# Reading side-chain replacements in a nanobody against a DUF4352 protein

The target, a DUF4352 domain-containing protein from Actinomycetota: MADGYSGPVRILDTNGILLTVGTVDLTPEEGGSWGGKLRVFDNTGVAGKALRVGLVIPDGPTVTAQLDPHSVDGEFAISEVFGVGPAPF

The starting nanobody: QVQLVESGGGLVQPGGSLRLSCAASGSSISDYNMGWYRQAPGEQRESVASMSPVGNTKYADSVKGRFTISRDNAKNTVALQMNSLKPEDTAVYYCHAATFSGWGEIEYWGQGTQVTVSS

Predicted structure:
Amino acid sequence: MADGYSGPVRILDTNGILLTVGTVDLTPEEGGSWGGKLRVFDNTGVAGKALRVGLVIPDGPTVTAQLDPHSVDGEFAISEVFGVGPAPF
Amino acid sequence: QVQLVESGGGLVQPGGSLRLSCAASGSSISDYNMGWYRQAPGEQRESVASMSPVGNTKYADSVKGRFTISRDNAKNTVALQMNSLKPEDTAVYYCHAATFSGWGEIEYWGQGTQVTVSS
């Protein structure tokens, strides 16, 4: 069953340079879109920023997403994930 | 599994310096968020310094300009250089390593090393 992806991810900038690591909870949405939440440590270049990134799924594809800041939970920053193009699941 | 062992703590006079070291084993720290935390008696453990896998750093306001975190991925070590020490820096200092697994977090802590700043 294709329920999305929850697990570790590497986050790249638009030039393919590693920004950080994190964890995502991604699900399919109506109309073929996909998205969810990203959790990173608050000391990263991703925390609290709206930006476009590559998400590297372990043993899977690299996909593009737009990140928007959502909230802070202790030492973690949570971003909303808006998928670009086909879902990686 | 990652095991973390701190060293370098001790007694020092105000204004002095100490260098804490954390040796990691069991796995490479290169993809881990590494940090130092401290806890004084009766207080909550607080973050002192942290460094992302790509070298971004964050410091507690109370230590900025005095403490410096560094890592050596080849030696699998993390250090905290502590200068201009104050009595308020007295605490047990813990090495911390964290990464993600699924939606959750995998983290490892050292046993801690005592730093005492007193005349």
């Amino acid at each position: 069953m294709a329920d999305g992806y929850s697990g570790p991810v590497r986050i790249l900038d638009t030039n393919g340079i590693l920004l950080t690591v994190g964890t995502v909870d991604l699900t399919p949405e109506e109309g073929g879109s996909w998205g969810g939440k990203l959790r990173v440590f608050d000391n990263t270049g991703v925390a609290g920023k709206a930006l476009r990134v590559g998400l590297v799924i372990p043993d899977g594809p690299t996909v593009t997403a737009q990140l928007d800041p959502h909230s802070v939970d202790g030492e973690f920053a949570i971003s909303e994930v808006f998928g670009v193009g086909p879902a990686p699941f | 599994q990652v095991q973390l062992v701190e060293s370098g703590g001790g007694l020092v006079q105000p204004g002095g310096s100490l260098r804490l070291s954390c040796a990691a084993s069991g796995s490479s720290i290169s993809d881990y968020n590494m940090g130092w935390y401290r806890q004084a008696p009766g207080e909550q453990r607080e973050s002192v310094a942290s460094m992302s896998p790509v070298g971004n750093t964050k410091y507690a306001d109370s230590v900025k300009g005095r403490f410096t975190i560094s890592r050596d991925n080849a030696k699998n070590t993390v250090a905290l250089q502590m200068n201009s020490l104050k009595p308020e820096d007295t605490a047990v200092y813990y090495c911390h390593a964290a990464t993600f697994s699924g939606w959750g977090e995998i983290e490892y802590w050292g046993q801690g090393t005592q730093v005492t700043v007193s005349s």

The target site spans strand residues Y5, P8, L19 to T23, R39 to F41 and F76, and loop residues L18, D42 to G45 and E75. Numbering runs sequentially along each chain, without an antibody scheme.

All structures and binding effects here are predicted by computation, not measured. Each design makes replacements in the nanobody and is compared with the parent, the best design up to that point.

## 1. What does N33V/V54M do to the starting nanobody?

Predicted binding is weaker. The binder trades a polar amide in CDR1 for valine and gains a longer hydrophobic side chain in CDR2. Neither this design nor the start can be placed reliably on the target, so contacts offer no explanation. The start remains the parent.

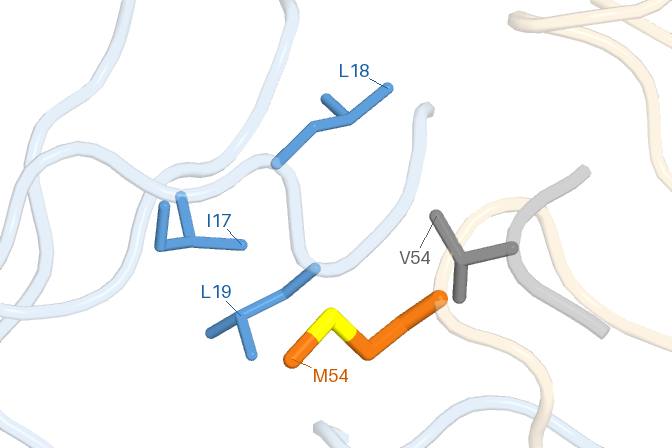
V54M near target I17, L18 and L19, with the old side chain gray, the new one orange and target residues blue. These views use one predicted model apiece and draw its polar contacts as dashes; the text follows the consensus of the predictions, so the two can differ.

## 2. How does N56K/F100V fare?

The calculation disfavors it. CDR2 gains a positive charge and CDR3 loses an aromatic ring, but the placement is still uncertain and neither replacement can be singled out. Both are dropped.

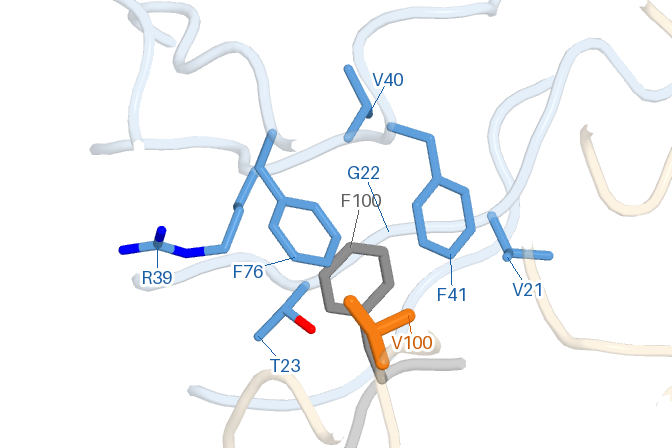
F100V with target V21 to T23, F41 and F76.

## 3. What follows from N56D/G102Y?

This design is more likely to bind, by the model, and becomes the parent. A well-defined pose now appears. Binder D56 rests against target T44 and hydrogen-bonds to the backbone of G45. In CDR3, Y102 lays a ring against target Y5, G7 and P8, where glycine had no side chain to offer. Either replacement, or both, could be responsible.

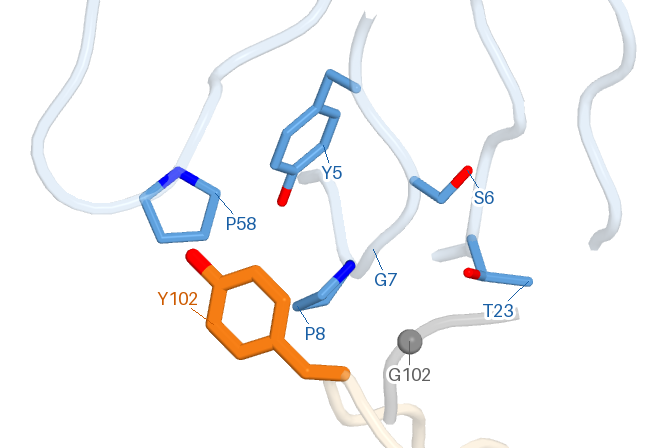
G102Y beside target Y5, G7 and P8.

## 4. What is the effect of F100E?

It is predicted to impair binding severely, and is discarded. In the parent, binder F100 lies against target V21, G22, T23, V40, F41 and F76. With glutamate, no reliable pose remains. This largely nonpolar patch probably suits a ring much better than a carboxylate, which is costly to remove from water.

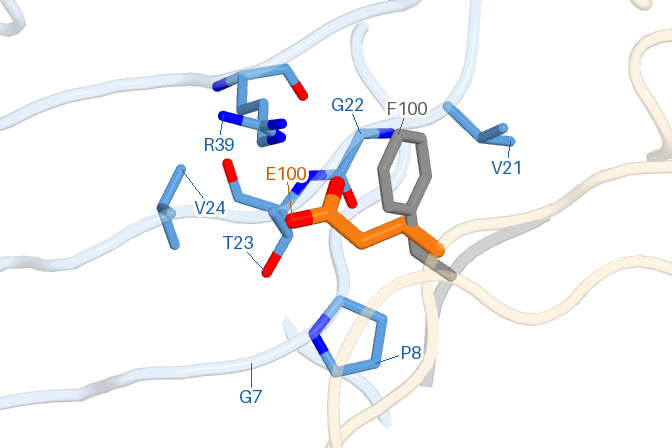
F100E, overlaid on the parent's pose, near target V21, G22 and T23.

## 5. What does S50K change?

Predicted binding is much stronger, and K50 is carried forward. The CDR2 serine hydrogen-bonded to target N43. Lysine keeps contact with N43 and forms salt bridges with target D42 and E75, while binder D56 gains a backbone hydrogen bond to N43. A long, positive side chain reaching both acids is the likely reason for the gain.

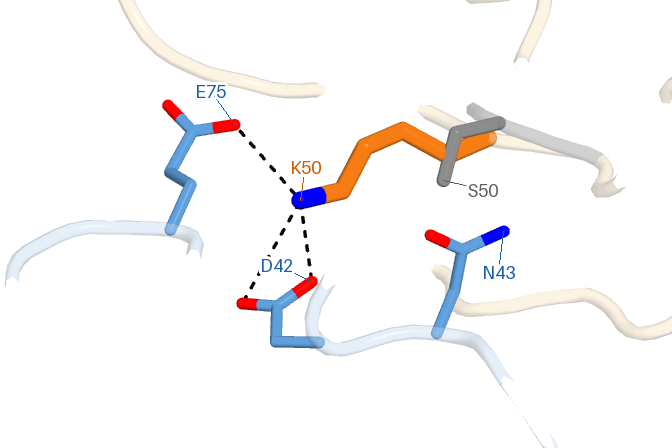
S50K with target D42, N43 and E75.

## 6. Where does K58N/S101R lead?

The pair is predicted to be harmful, so the parent stays. In CDR2, N58 still touches target N43 but lacks the lysine's salt bridge to D42. In CDR3, R101 only grazes target P8, as serine did. Binder E105 gains contact with target R39, and D56 loses its backbone bond to N43. The missing salt bridge is a plausible cause, though it is not isolated.

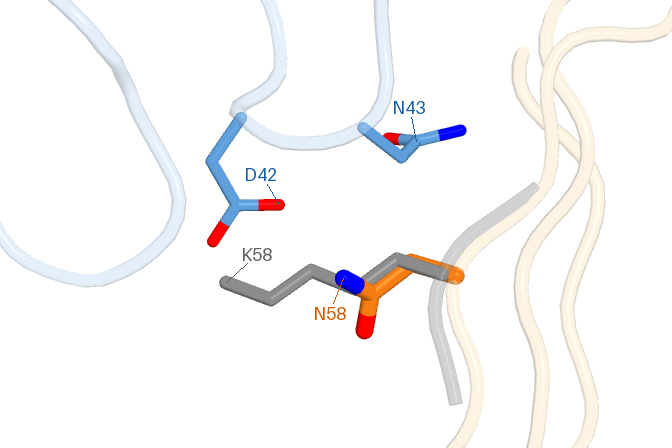
K58N beside target D42 and N43.

## 7. How does the model judge K50Y/Y102H?

The design is far less likely to bind, by the model, and is set aside. Binder Y50 touches target D42, N43 and E75 and hydrogen-bonds to D42, but both salt bridges are gone. Binder H102 keeps target Y5 and P8 while losing P58. Although binder S47 gains a hydrogen bond to E75, neutral contacts seem a poor substitute for charge here. The histidine may also contribute.

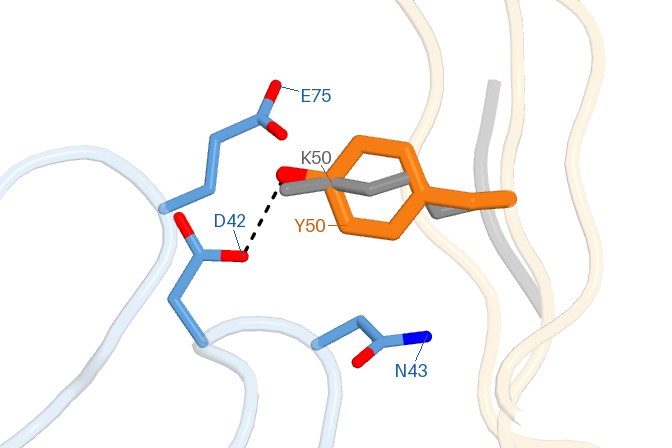
K50Y with target D42, N43 and E75.

## 8. What happens with N33T/D56S?

Predicted binding is much weaker, and neither replacement is kept. Binder N33 sat against target F41 and hydrogen-bonded to N43, while binder D56 engaged the target's N43 to G45 loop. The new design has no dependable pose. Short hydroxyl side chains may fail to reach the same partners, but the two effects cannot be separated.

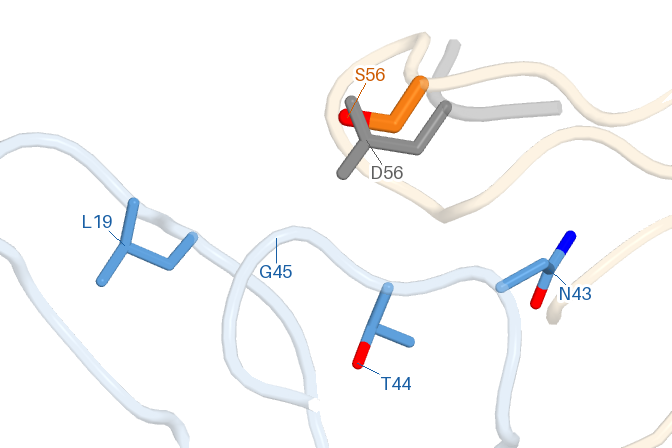
D56S near target N43, T44 and G45.

## 9. What comes of K50R/S52A?

The calculation strongly disfavors it, leaving the parent in place. Binder R50 retains salt bridges to target D42 and E75 and hydrogen-bonds to N43. Binder A52, like serine, only brushes target N43 and T44. D56 loses its backbone bond to N43, but the contacts hardly explain so large a drop. Keeping the charge does not guarantee the outcome.

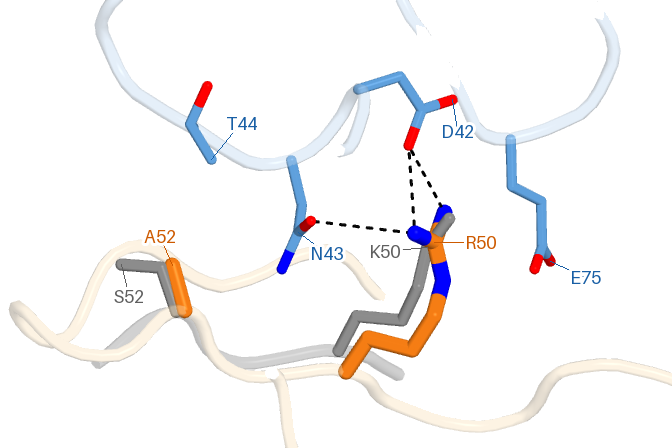
K50R/S52A with target D42, N43, T44 and E75.

## 10. What does T99V/F100S do in CDR3?

It is predicted to be very harmful and is not retained. Binder T99 had only slight contact with target V21 and F41, whereas F100 covered the patch around V21, F41 and F76. The pose becomes uncertain. Removing the ring is the more obvious suspect, although the threonine changes too.

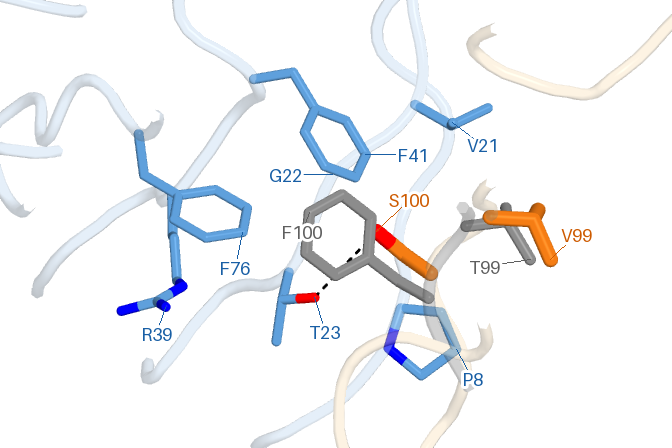
T99V/F100S near target V21, T23, F41 and F76.

## 11. How does P53V/Y102R compare?

The pair is predicted to improve binding, and this design becomes the parent. In CDR2, proline scarcely reached target T20, but valine nestles against both T20 and V21. Binder R102 touches only target P8, giving up Y5 and P58. Binder D31 also loses a salt bridge to target R10, and D56 its backbone bond to N43. A closer fit at 53 may outweigh these losses, though neither replacement is tested alone.

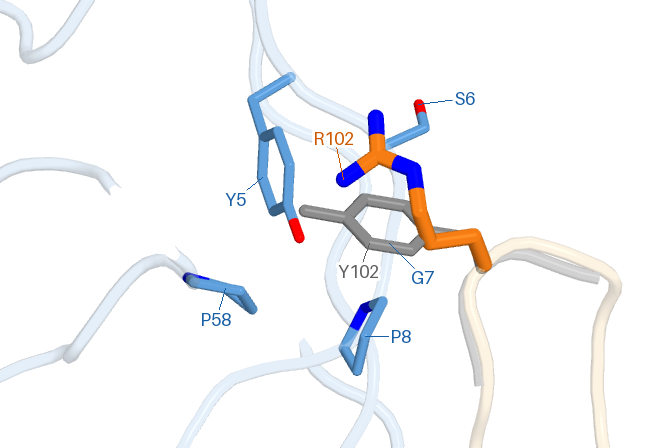
Y102R beside target Y5, P8 and P58.

## 12. What does N33I do on its own?

Predicted binding falls sharply, so asparagine stays. Binder N33 combines contact with target F41 and a hydrogen bond to N43. Isoleucine is branched and cannot make that side-chain bond, and the model no longer settles on a pose. The position appears to need asparagine's particular shape and polarity.

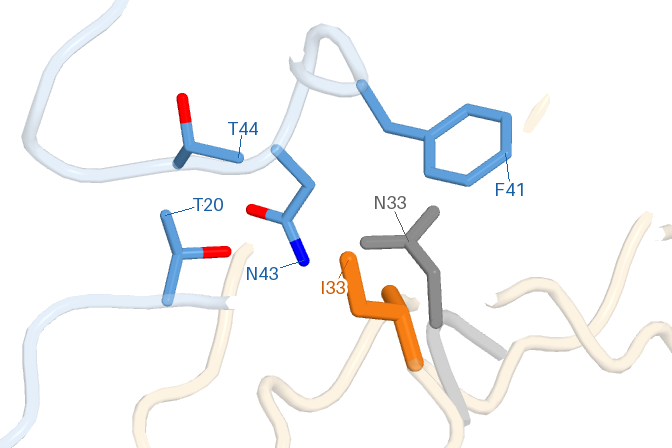
N33I near target F41 and N43.

## 13. What results from N33Y/K58Y?

By the model, the design is much less likely to bind, and it is dropped. The tyrosines replace binder N33, with its bond to target N43, and binder K58, with its salt bridge to target D42. No trustworthy pose remains. Added bulk, lost charge or both could account for this.

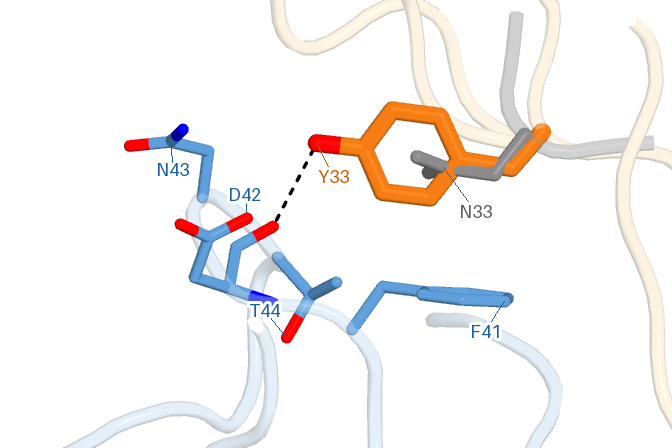
N33Y near target F41 to T44.

## 14. What is the outcome of T57I/T99V?

The pair is strongly disfavored by the calculation, and both threonines stay. Binder T57 in CDR2 only grazed target N43, and T99 grazed target V21 and F41, yet the pose becomes unreliable. Such slight contacts do not explain the result. One or both hydroxyls might help shape the binder's loops.

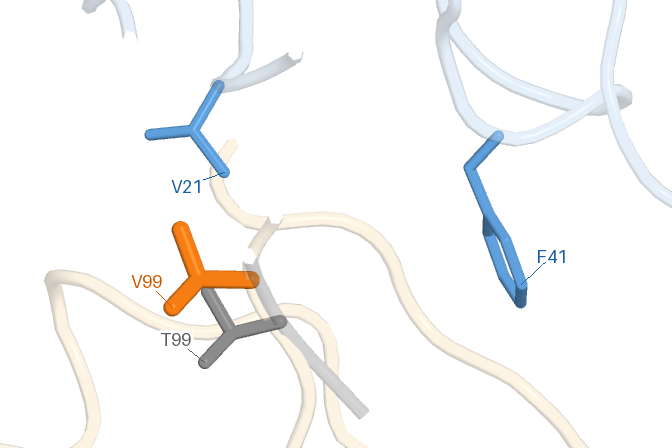
T99V near target V21 and F41.

## 15. How does F100I/R102Y turn out?

Predicted binding is far weaker, the placement is uncertain, and the parent stands. Binder R102 had touched target P8, but tyrosine at 102 supported a pose in earlier parents. Suspicion therefore leans toward F100I: isoleucine is hydrophobic, yet may not cover the target's V21, F41 and F76 patch as a flat ring does.

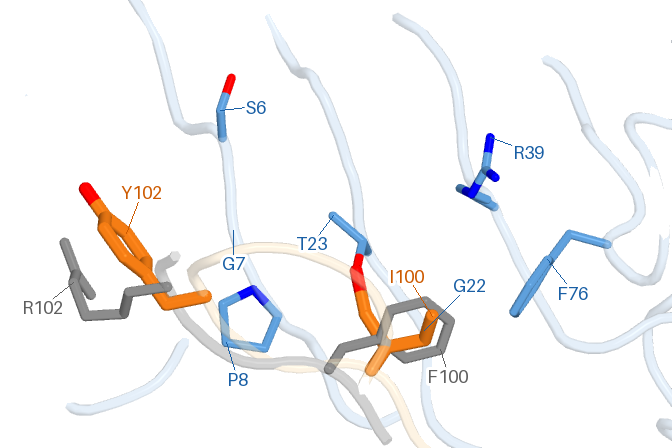
F100I/R102Y near target P8, G22, T23 and F76.

## 16. What does F100S do alone?

It is predicted to impair binding greatly and is discarded. The binder's ring no longer spans target V21 to T23, F41 and F76, and no clear pose emerges. Serine is probably too small and polar for this surface. This replacement could suffice to explain design 10, although the parent differs.

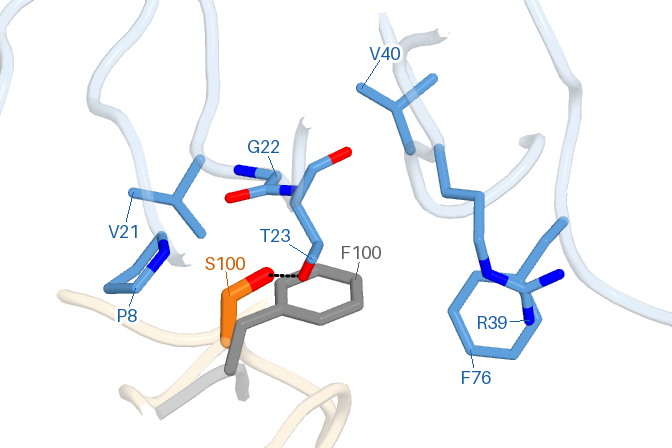
F100S near target V21, G22, T23 and F76.

## 17. What changes with V54I/T99S?

The calculation disfavors this design by a wide margin, so it is not kept. Binder V54 touched target L18 and L19, whereas I54 touches only L19. Binder S99 brushes target V21 but no longer F41. The pose shifts, and binder V53 loses contact with V21. Even conservative replacements seem able to unsettle the fit, though which one does so is unclear.

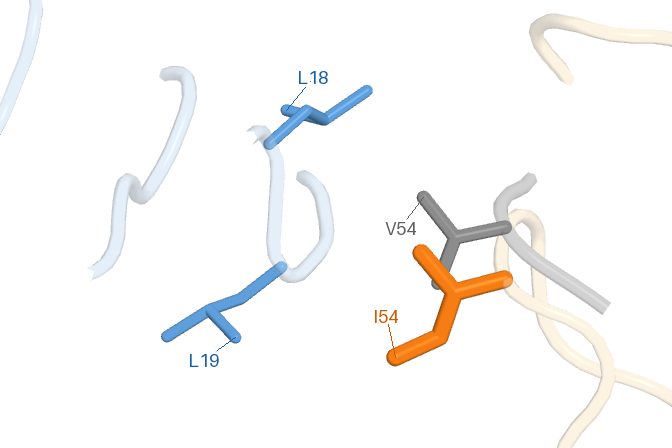
V54I beside target L18 and L19.

## 18. What does V53W/D56L do in CDR2?

The pair is predicted to be very harmful, and the parent is unchanged. Tryptophan may be too large for the place of binder V53 against target T20 and V21. Leucine cannot make the side-chain hydrogen bond from binder D56 to the target's G45 backbone. Either could explain why the model finds no convincing pose.

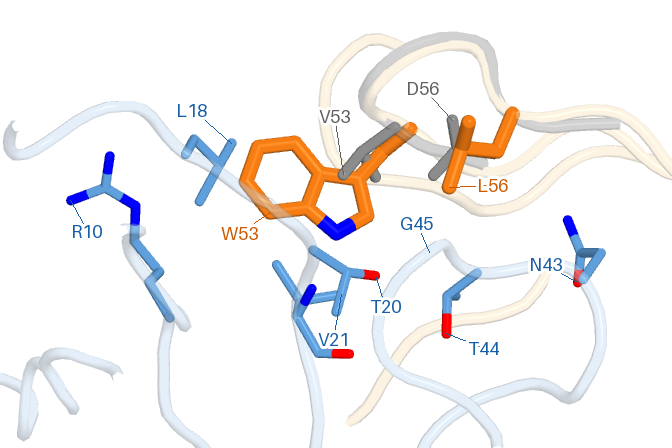
V53W/D56L, overlaid on the parent's pose, near target T20, V21 and N43 to G45.

## 19. What is the effect of V53I?

Predicted binding is much weaker, and valine stays. Isoleucine adds just one carbon to the binder side chain that meets target T20 and V21, yet the pose becomes uncertain. This suggests a tight size limit, consistent with the tryptophan design and with proline being accommodated earlier.

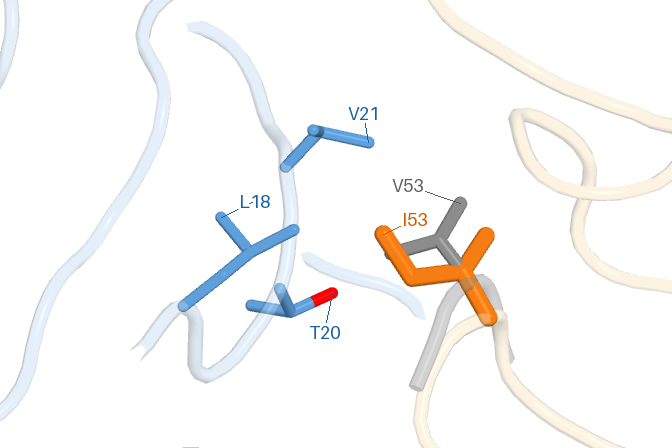
V53I near target L18, T20 and V21.

## The best design and what the target wants

Design 11 is the best overall, with a confidently modelled interface and far stronger predicted binding than the start. It carries S50K/P53V/N56D/G102R.

Its sequence: QVQLVESGGGLVQPGGSLRLSCAASGSSISDYNMGWYRQAPGEQRESVAKMSVVGDTKYADSVKGRFTISRDNAKNTVALQMNSLKPEDTAVYYCHAATFSRWGEIEYWGQGTQVTVSS

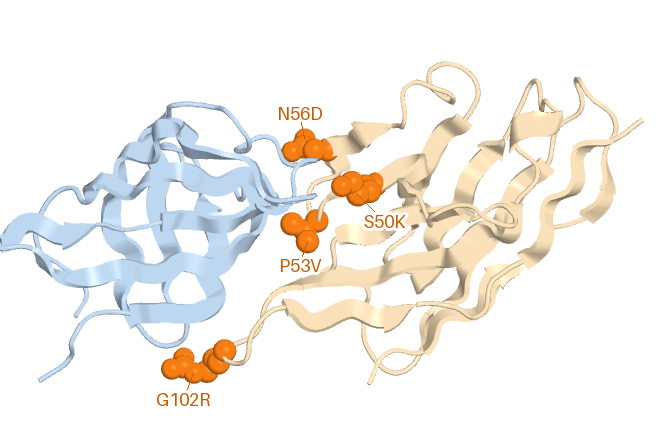
The final complex, with the target pale blue, the binder pale orange and side chains that differ from the start as orange spheres.

The predictions favor an aromatic ring at binder position 100, covering target V21 to T23, F41 and F76, with binder A98 also against F41. They favor compact valines at binder 53 and 54, along target L18 to V21.

At the target's acidic loops, the model prefers lysine at binder 50, bridging D42 and E75. Binder K58 also pairs with D42, and framework Y37 hydrogen-bonds to E75. Binder N33 and D56 supply hydrogen bonds to target N43 and the G45 backbone. Elsewhere, binder E105 pairs with target R39, while position 102 appears more permissive, meeting target P8 with either tyrosine or arginine.

The calculations argue against removing the ring at binder 100, replacing N33 or enlarging V53. Evidence from paired replacements also advises caution about changing K50, V54, D56, K58, T57 or T99, even conservatively.